A minibinder against the putative oxidoreductase SadH

The target was SadH, a putative bacterial oxidoreductase, and the sequence used may represent one domain of it.

Target sequence: MSNSDRHDYTGKVAVITGAASGIGRSLALQLAERGAALALSDIDEMHLKETAELCRTTYGATVTAAVLDVADRSAFQDYADGVRSESGHVDMVFNNAGVALGVDVVDMTWEDFDWLMGINFGGVVNGSKAFLPHLIASGDGHLVNTSSVFGLIGIPSQSAYNAAKFGVRGFTEALRQEMKISRYPVTVTCVHPGV

Starting binder: SSEELREAYKELLQEMHDETKEDMLDVIENKTDDPELHEEINKKFEAFQDVTEEAAQKGLPSQKMIDQFVDLLLVYLAFTS

Computed backbone of the complex, before any changes:
Amino acid sequence: MSNSDRHDYTGKVAVITGAASGIGRSLALQLAERGAALALSDIDEMHLKETAELCRTTYGATVTAAVLDVADRSAFQDYADGVRSESGHVDMVFNNAGVALGVDVVDMTWEDFDWLMGINFGGVVNGSKAFLPHLIASGDGHLVNTSSVFGLIGIPSQSAYNAAKFGVRGFTEALRQEMKISRYPVTVTCVHPGV
Amino acid sequence: SSEELREAYKELLQEMHDETKEDMLDVIENKTDDPELHEEINKKFEAFQDVTEEAAQKGLPSQKMIDQFVDLLLVYLAFTS
């Protein structure tokens, strides 16, 4: 593989959840720089549109942007099918959306717990299930699920965040083994950013 | 205490760095002997390690750390496809 091939995503369609900020925004910009077409989503419409416009104006990228709550299974499925239909294929999916919650367990409400778990864990499961058929159909798919270094060790007041990220790690490893054993053409990666 | 959180963060950053490097280099070594790819990956790990150490000293993540992590990830993913 030549040096230029290692930095060239031309012809690839990359789906990124949580693209309005942080790692998702950086993924969008750097994939756009490498020639990928992007399907971006986030609940934060304003900053999502800023990311999309920056990708278009800086790199000339083909970019779509959609407001998506990754905890909403039917919306996520509809979103995934729409991306496949509009783009013709899906090559990479970055399940990156997440929220933070800093509260001791004794003070944590069930609403906050369910909210974080639905997004940080449920969103990864939802996105994986919704996009996996499309990644398989591509013949060379990549599924990248964002965990955290907090998914490796417990941190005070981060119990729900840690639980979700430990869950992402476990879910992703099982899925990775399924793709390998059943010989589906999908590479599954769990990443542990220190952010 | 805030010092305890800073030390935990520093340990997590070092563990993240070591695990990422081991996993990526192992995959690369099993798939290719291309010396230009090996050199590129090693250089990107050196740059990533430098910003990770800087973030650990400050106790806070940085945009530079985010961007270098993403750059390393995208080089790795292009190779594994």

The starting design was a helical minibinder of 81 residues. Its third helix supplied most of the interface. There, Ile66, Val70 and Leu74 lay along the target helix bearing Ile23, Leu27 and Leu31, while Phe69, Leu73 and Leu77 covered strand residues, including the target's Val191, Phe94 and Val144. The binder's Asp67 hydrogen-bonded to target Ser26, and its Asp71 formed a salt bridge with target Arg34. From the first helix, Leu12 and Met16 reached the target loops around Val149 and His192, and from the second, Leu37 rested against target Arg6.

All structures and effects on binding described here were computed, and none has been tested by experiment. Every swap was made in the binder, and each round was compared with the best design so far.

Round 1. Changing aspartate 23 to glutamate, in the first helix, was predicted to be harmless but brought no gain. The swap kept the negative charge and lengthened the side chain, yet neither version made lasting contact with the target. Elsewhere, the binder's Met65 picked up target Val195. The starting design was retained.

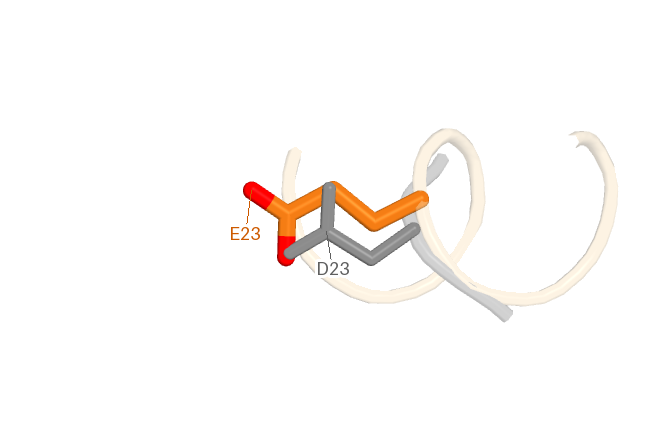
Aspartate 23 to glutamate, with no target residue near enough to draw; close-ups show the old side chain in gray, the new in orange and target residues in blue. Each close-up shows one of several predicted models, with close polar atoms joined by dashes; the description keeps to bonds found in a majority of the models.

Round 2. Swapping tyrosine 9 to tryptophan and methionine 16 to glutamine, both in the first helix, was computed to be unfavorable. The binder's Tyr9 had hydrogen-bonded to the backbone of target Gly194, and Met16 had nestled among target Val149, His192, Pro193 and Gly194. The variant could not be placed reliably, so its contacts are unknown. Losing a greasy methionine or adding a bulkier ring could each have been responsible. Both were discarded.

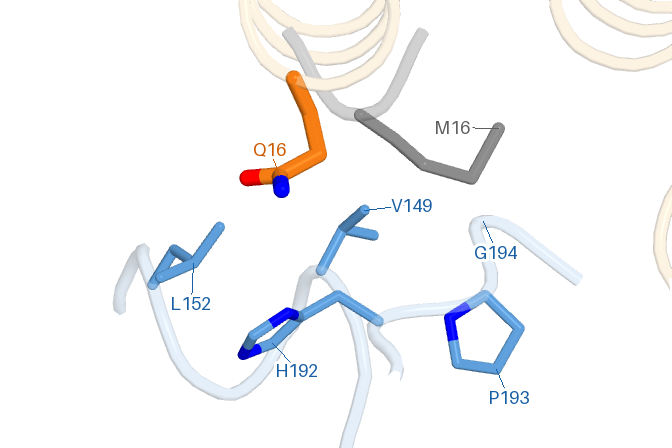
Methionine 16 to glutamine, with target Val149, Leu152, His192, Pro193 and Gly194.

Round 3. Alanine 8 to glycine and tyrosine 9 to methionine, neighbors in the first helix, were together predicted to be neutral. Position 8 stayed clear of the target. Met9 traded the hydrogen bond to target Gly194 for nonpolar contact with target Ile153, while the binder's Leu12 left target Val149. The tyrosine's hydrogen bond therefore looked dispensable. Neither swap was kept.

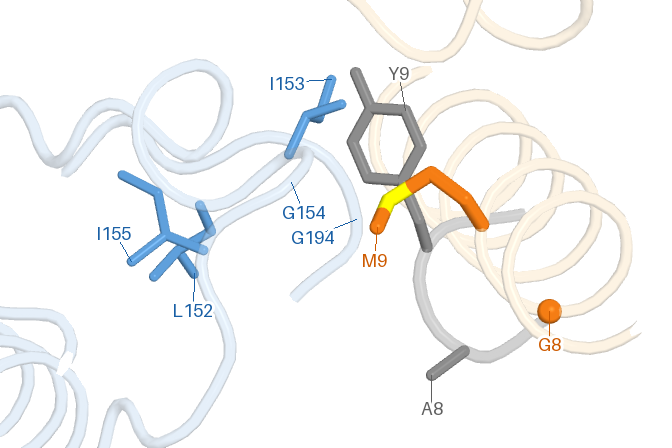
Alanine 8 to glycine and tyrosine 9 to methionine, with target Leu152, Ile153, Gly154, Ile155 and Gly194.

Round 4. Aspartate 23 to glutamate, combined with threonine 80 to isoleucine at the end of the third helix, was computed to be favorable. Thr80 had only grazed target His142 and Thr187, whereas the larger, nonpolar Ile80 settled against His142. This time Glu23 hydrogen-bonded to target His192, and the binder's Leu74 added contact with target Leu27. Since Glu23 alone had made no difference, the isoleucine or the combination probably mattered. Both entered the best design so far.

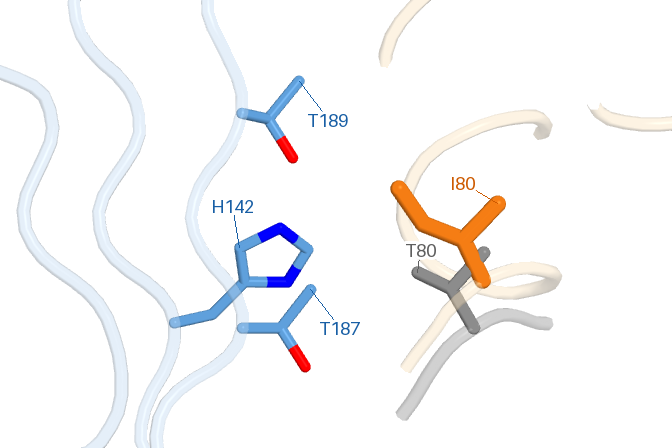
Threonine 80 to isoleucine, with target His142, Thr187 and Thr189.

Round 5. Leucine 37 to valine, in the second helix, with isoleucine 80 to threonine, was predicted to be harmless, without improving anything. The shorter side chains kept only faint contact, Val37 with target Arg6 and Thr80 with target His142 and Thr187. The binder shifted, and its Tyr9 hydrogen-bonded to target Gly194 again. That rearrangement may have compensated, but it also cautioned against treating Ile80 as essential. The swaps were dropped.

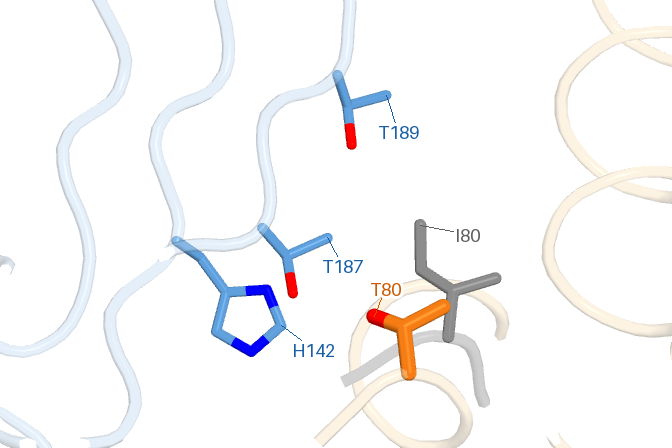
Isoleucine 80 to threonine, with target His142, Thr187 and Thr189.

Round 6. Leucine 5 to isoleucine, in the first helix, and methionine 65 to aspartate, in the third, were computed to be strongly unfavorable. Leu5 had lain against target Gly154 and Pro156, and Ile5 reached neither. Met65 had leaned on target Phe150, which Asp65 hardly met. The binder moved, and its Met16 also lost Phe150. A short, charged side chain is a poor partner for a phenyl ring, a plausible cause that this pair could not isolate. Neither was adopted.

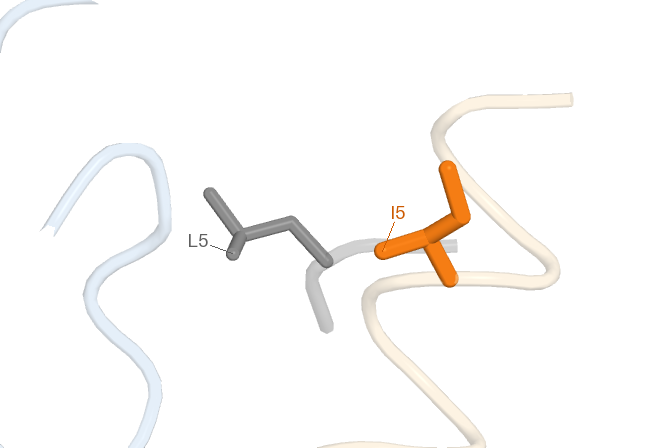
Leucine 5 to isoleucine, with the old binder laid onto the new pose and no target residue near enough to draw.

Round 7. The pairing of glutamate 15 to asparagine, in the first helix, with alanine 78 to leucine, in the third, was predicted to be harmful. Position 15 lost its faint contact with target Gly194. Leu78 kept the alanine's contacts with target Arg6 and Tyr9 and added His7 and Asp8, but the binder's Met16 and Phe69 both left target Phe150. Extra bulk beside a polar loop may have disturbed the fit elsewhere, although asparagine also suits helices poorly. Both were rejected.

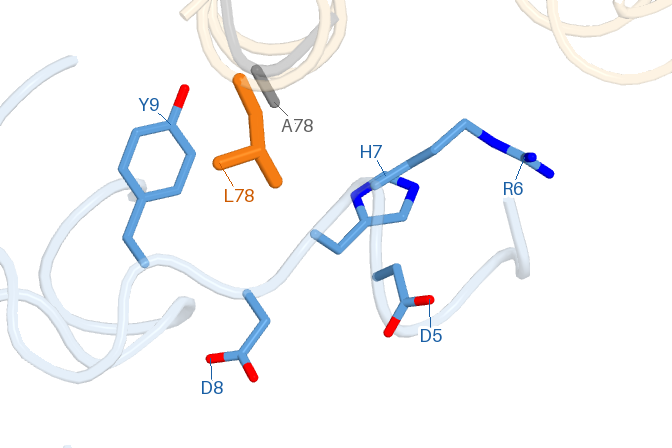
Alanine 78 to leucine, with target Asp5, Arg6, His7, Asp8 and Tyr9.

Round 8. Leucine 5 to glutamate together with isoleucine 80 to threonine was computed to be unfavorable. At opposite ends of the binder, Glu5 gave up target Gly154 and Pro156, and Thr80 only brushed target His142 and Thr187. Because Thr80 had been tolerated in round 5, suspicion fell more on putting a charge where leucine had met a nonpolar loop. The best design so far stood.

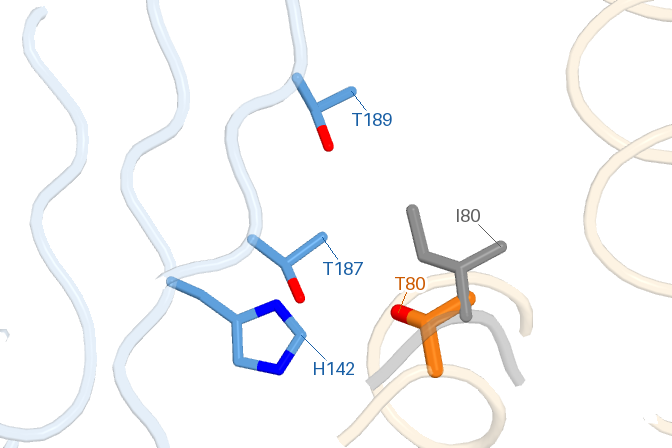
Isoleucine 80 to threonine, with target His142, Thr187 and Thr189.

Round 9. Leucine 5 to isoleucine, now with isoleucine 66 to valine in the third helix, was predicted to make little difference. Ile5 held target Gly154 but lost Pro156. Val66 kept target Ile23 and exchanged Gly22 for Phe150. Both positions stayed hydrophobic, which may explain the tolerance, and this made Asp65 the likelier problem in round 6. Neither swap was carried forward.

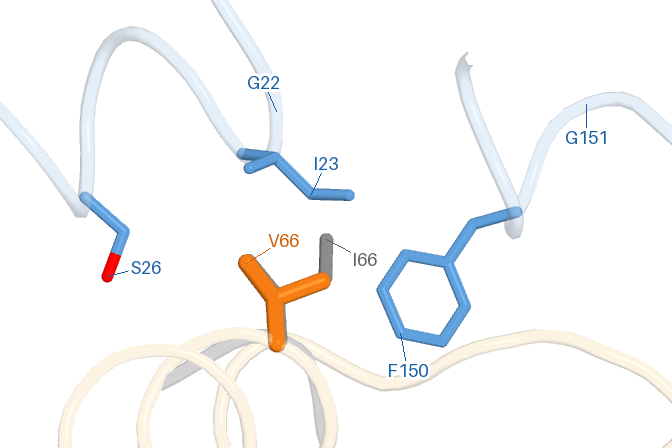
Isoleucine 66 to valine, with target Gly22, Ile23, Ser26, Phe150 and Gly151.

Round 10. Glutamate 36 to serine, in the second helix, and leucine 77 to proline, in the third, were predicted to be very harmful. Position 36 just skimmed target Arg6 either way. Leu77 had covered target Phe94, His142, Val144 and Thr189, but Pro77 merely grazed target Tyr9 and His142, and the binder shifted. Proline was the likely cause, since it both removes the leucine's reach and interrupts helical hydrogen bonding. Both swaps were discarded.

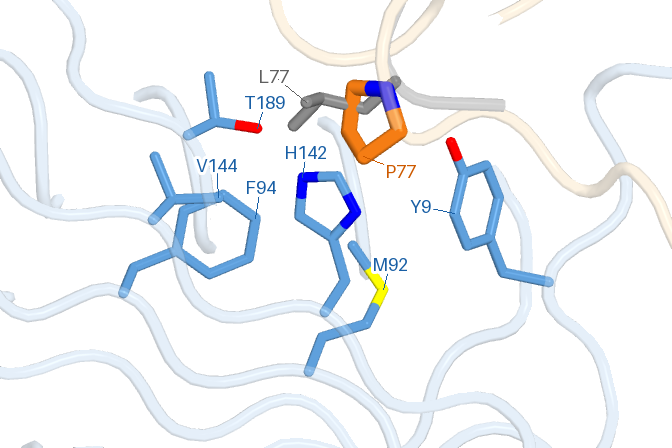
Leucine 77 to proline, with target Tyr9, Met92, Phe94, His142, Val144 and Thr189.

Round 11. Valine 75 to isoleucine, in the third helix, was computed to be neutral. Its extra carbon turned glancing contact with target Arg6 and His7 into firmer packing against Arg6. The binder also moved, with its Met16 exchanging target Phe150, Pro193 and Gly194 for Leu152 and His192. Gains and losses may have canceled, and Val75 stayed.

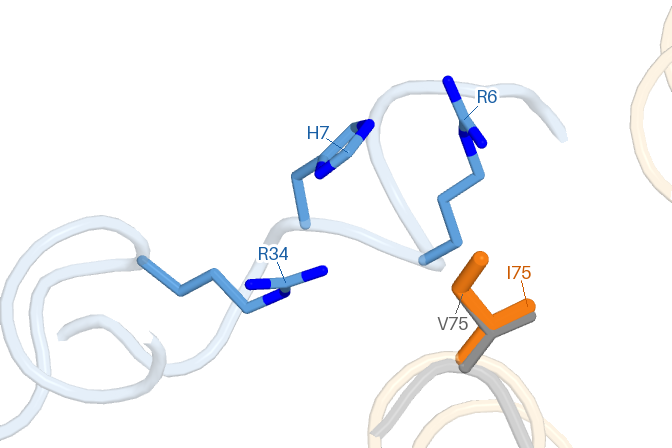
Valine 75 to isoleucine, with target Arg6, His7 and Arg34.

Round 12. Glutamate 19 to methionine, in the first helix, was computed to be unfavorable. Glu19 had hydrogen-bonded to target His192 and lain against Gly194, while Met19 found no lasting partner. The binder's Glu23 lost its bond to His192 too, and Met16 and Met65 left target Phe150. With target Lys165 and Arg169 nearby, this spot appeared to suit a carboxylate better than a greasy chain. Glu19 was retained.

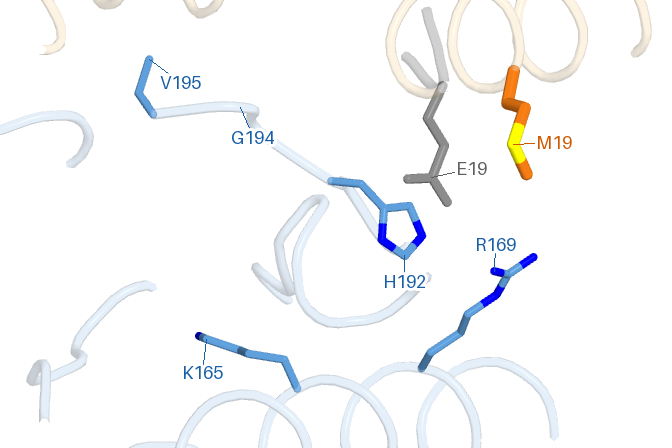
Glutamate 19 to methionine, with target Lys165, Arg169, His192, Gly194 and Val195.

Round 13. Glutamate 19 to proline with glutamate 23 to lysine, a turn apart in the first helix, was predicted to be harmful. Both hydrogen bonds to target His192 disappeared as the binder shifted. Pro19 only brushed target Arg176, and Lys23 engaged nothing consistently. Helix distortion and a positive charge near basic target residues were both plausible causes. The glutamates stayed.

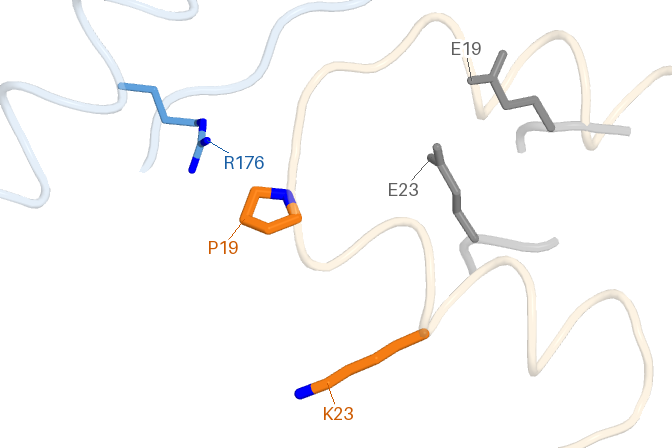
Glutamate 19 to proline and glutamate 23 to lysine, with target Arg176 and the old binder laid onto the new pose.

Round 14. Phenylalanine 79 to isoleucine, late in the third helix, was computed to be strongly favorable. Phe79 had scarcely met target Met1, and Ile79 scarcely met target Arg6. The binder even lost the contact of Leu5 with target Pro156 and the hydrogen bond from Glu23 to target His192. These contacts did not explain the gain, though a smaller side chain may have let the helix end settle better. Ile79 joined the best design so far.

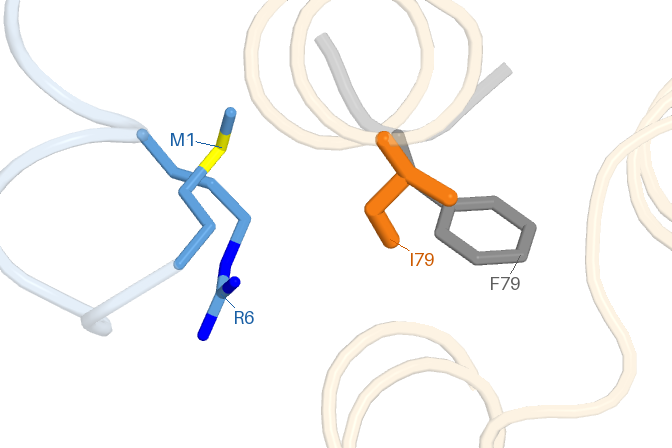
Phenylalanine 79 to isoleucine, with target Met1 and Arg6.

Round 15. Leucine 12 to methionine and leucine 13 to valine, in the first helix, were predicted to be harmful. Neither position held the target consistently in these models, before or after. The binder's Tyr9 did lose target Ile153, and its Phe69 lost target Ile23, so the effect may have been indirect, through the binder's own packing. Both leucines were kept.

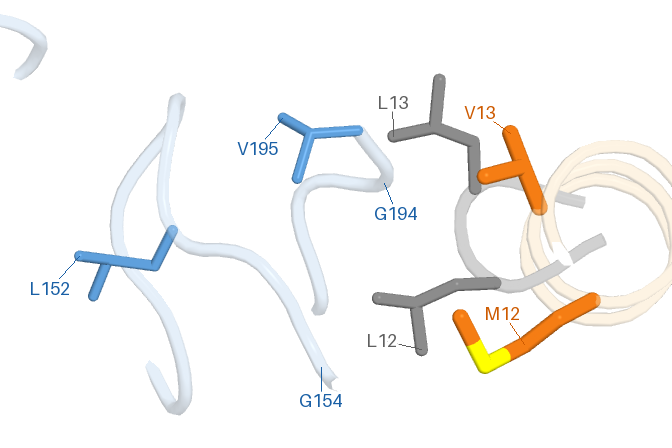
Leucine 12 to methionine and leucine 13 to valine, with target Leu152, Gly154, Gly194 and Val195.

Round 16. Leucine 73 to tyrosine and leucine 74 to isoleucine, in the third helix, were computed to be highly unfavorable. Tyr73 still met target Val191, and Ile74 added target Tyr9 and Leu27 to the leucine's Gln30, Leu31 and Arg34. Lost contact was therefore no explanation. Burying a large ring with a hydroxyl, or branching close to the backbone, may have strained a snug nonpolar fit. Neither was adopted.

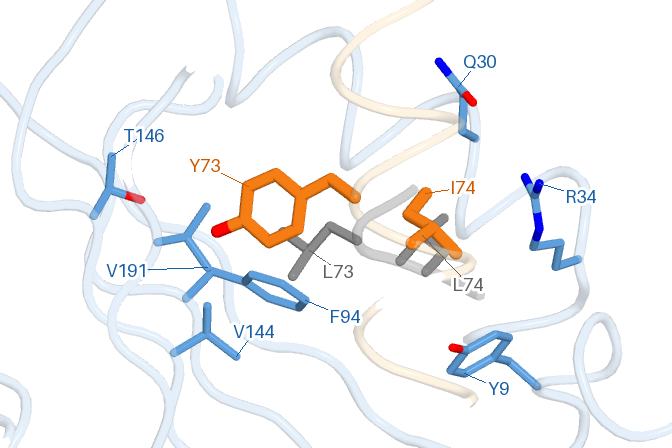
Leucine 73 to tyrosine and leucine 74 to isoleucine, with target Tyr9, Gln30, Arg34, Phe94, Val144, Thr146 and Val191.

Round 17. Glutamate 39 to alanine, in the second helix, with valine 70 to alanine, in the third, was predicted to be helpful. Position 39 stayed off the target. Ala70 kept target Ser26 and Leu27 while releasing Ile23 and Gln30, and the binder's Leu73 gained Leu27. A smaller side chain may have let the helices sit closer, and alanine favors helix formation at either position, so the credit could not be divided. Both were kept.

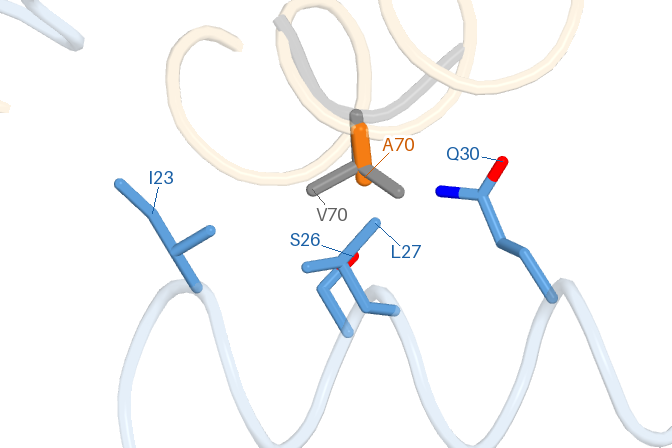
Valine 70 to alanine, with target Ile23, Ser26, Leu27 and Gln30.

The design from round 17 was the best overall. It carried Glu23, Ala39, Ala70, Ile79 and Ile80, had a confidently modeled interface, and was predicted to be far better than the start.

Final binder: SSEELREAYKELLQEMHDETKEEMLDVIENKTDDPELHAEINKKFEAFQDVTEEAAQKGLPSQKMIDQFADLLLVYLAIIS

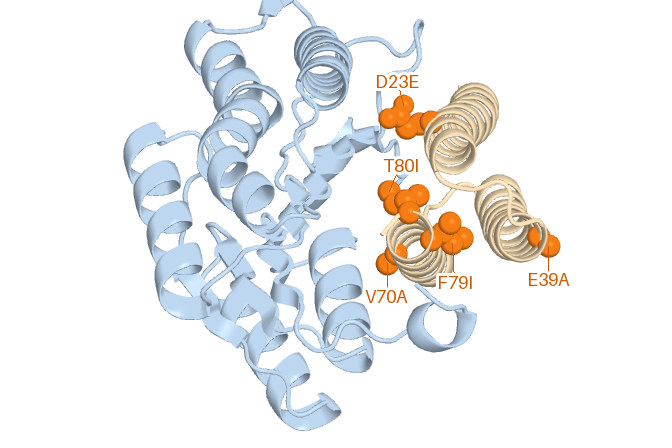
The whole final complex, with the target pale blue, the binder pale orange and side chains that differ from the start as orange spheres.

The predictions favored a binder anchored by an unbroken, largely hydrophobic third helix. Its Ile66 and Phe69 covered target Ile23, and its leucines at 73, 74 and 77 spanned target Leu27, Leu31, Phe94 and Val144. Nonpolar side chains suited positions 65 and 80, and isoleucine at 79 gave the clearest single gain. Small residues appeared to suit 70 and 78, although neither was varied alone. Along the edge, the binder's Asp67, Asp71 and Tyr76 made polar contacts with target Ser26, Arg34 and Thr189, respectively.

On the first helix, the models favored Leu12, Leu13 and Met16 against the target loops around Val149 and Gly194, followed by acidic residues. In the final complex, the binder's Glu19 formed salt bridges with target Lys165 and Arg169, and its Glu23 with target Arg176. The predictions argued against removing the acid at 19 and, less directly, against prolines in these helices, charges at 5 or 65, and added bulk at 73 or 78.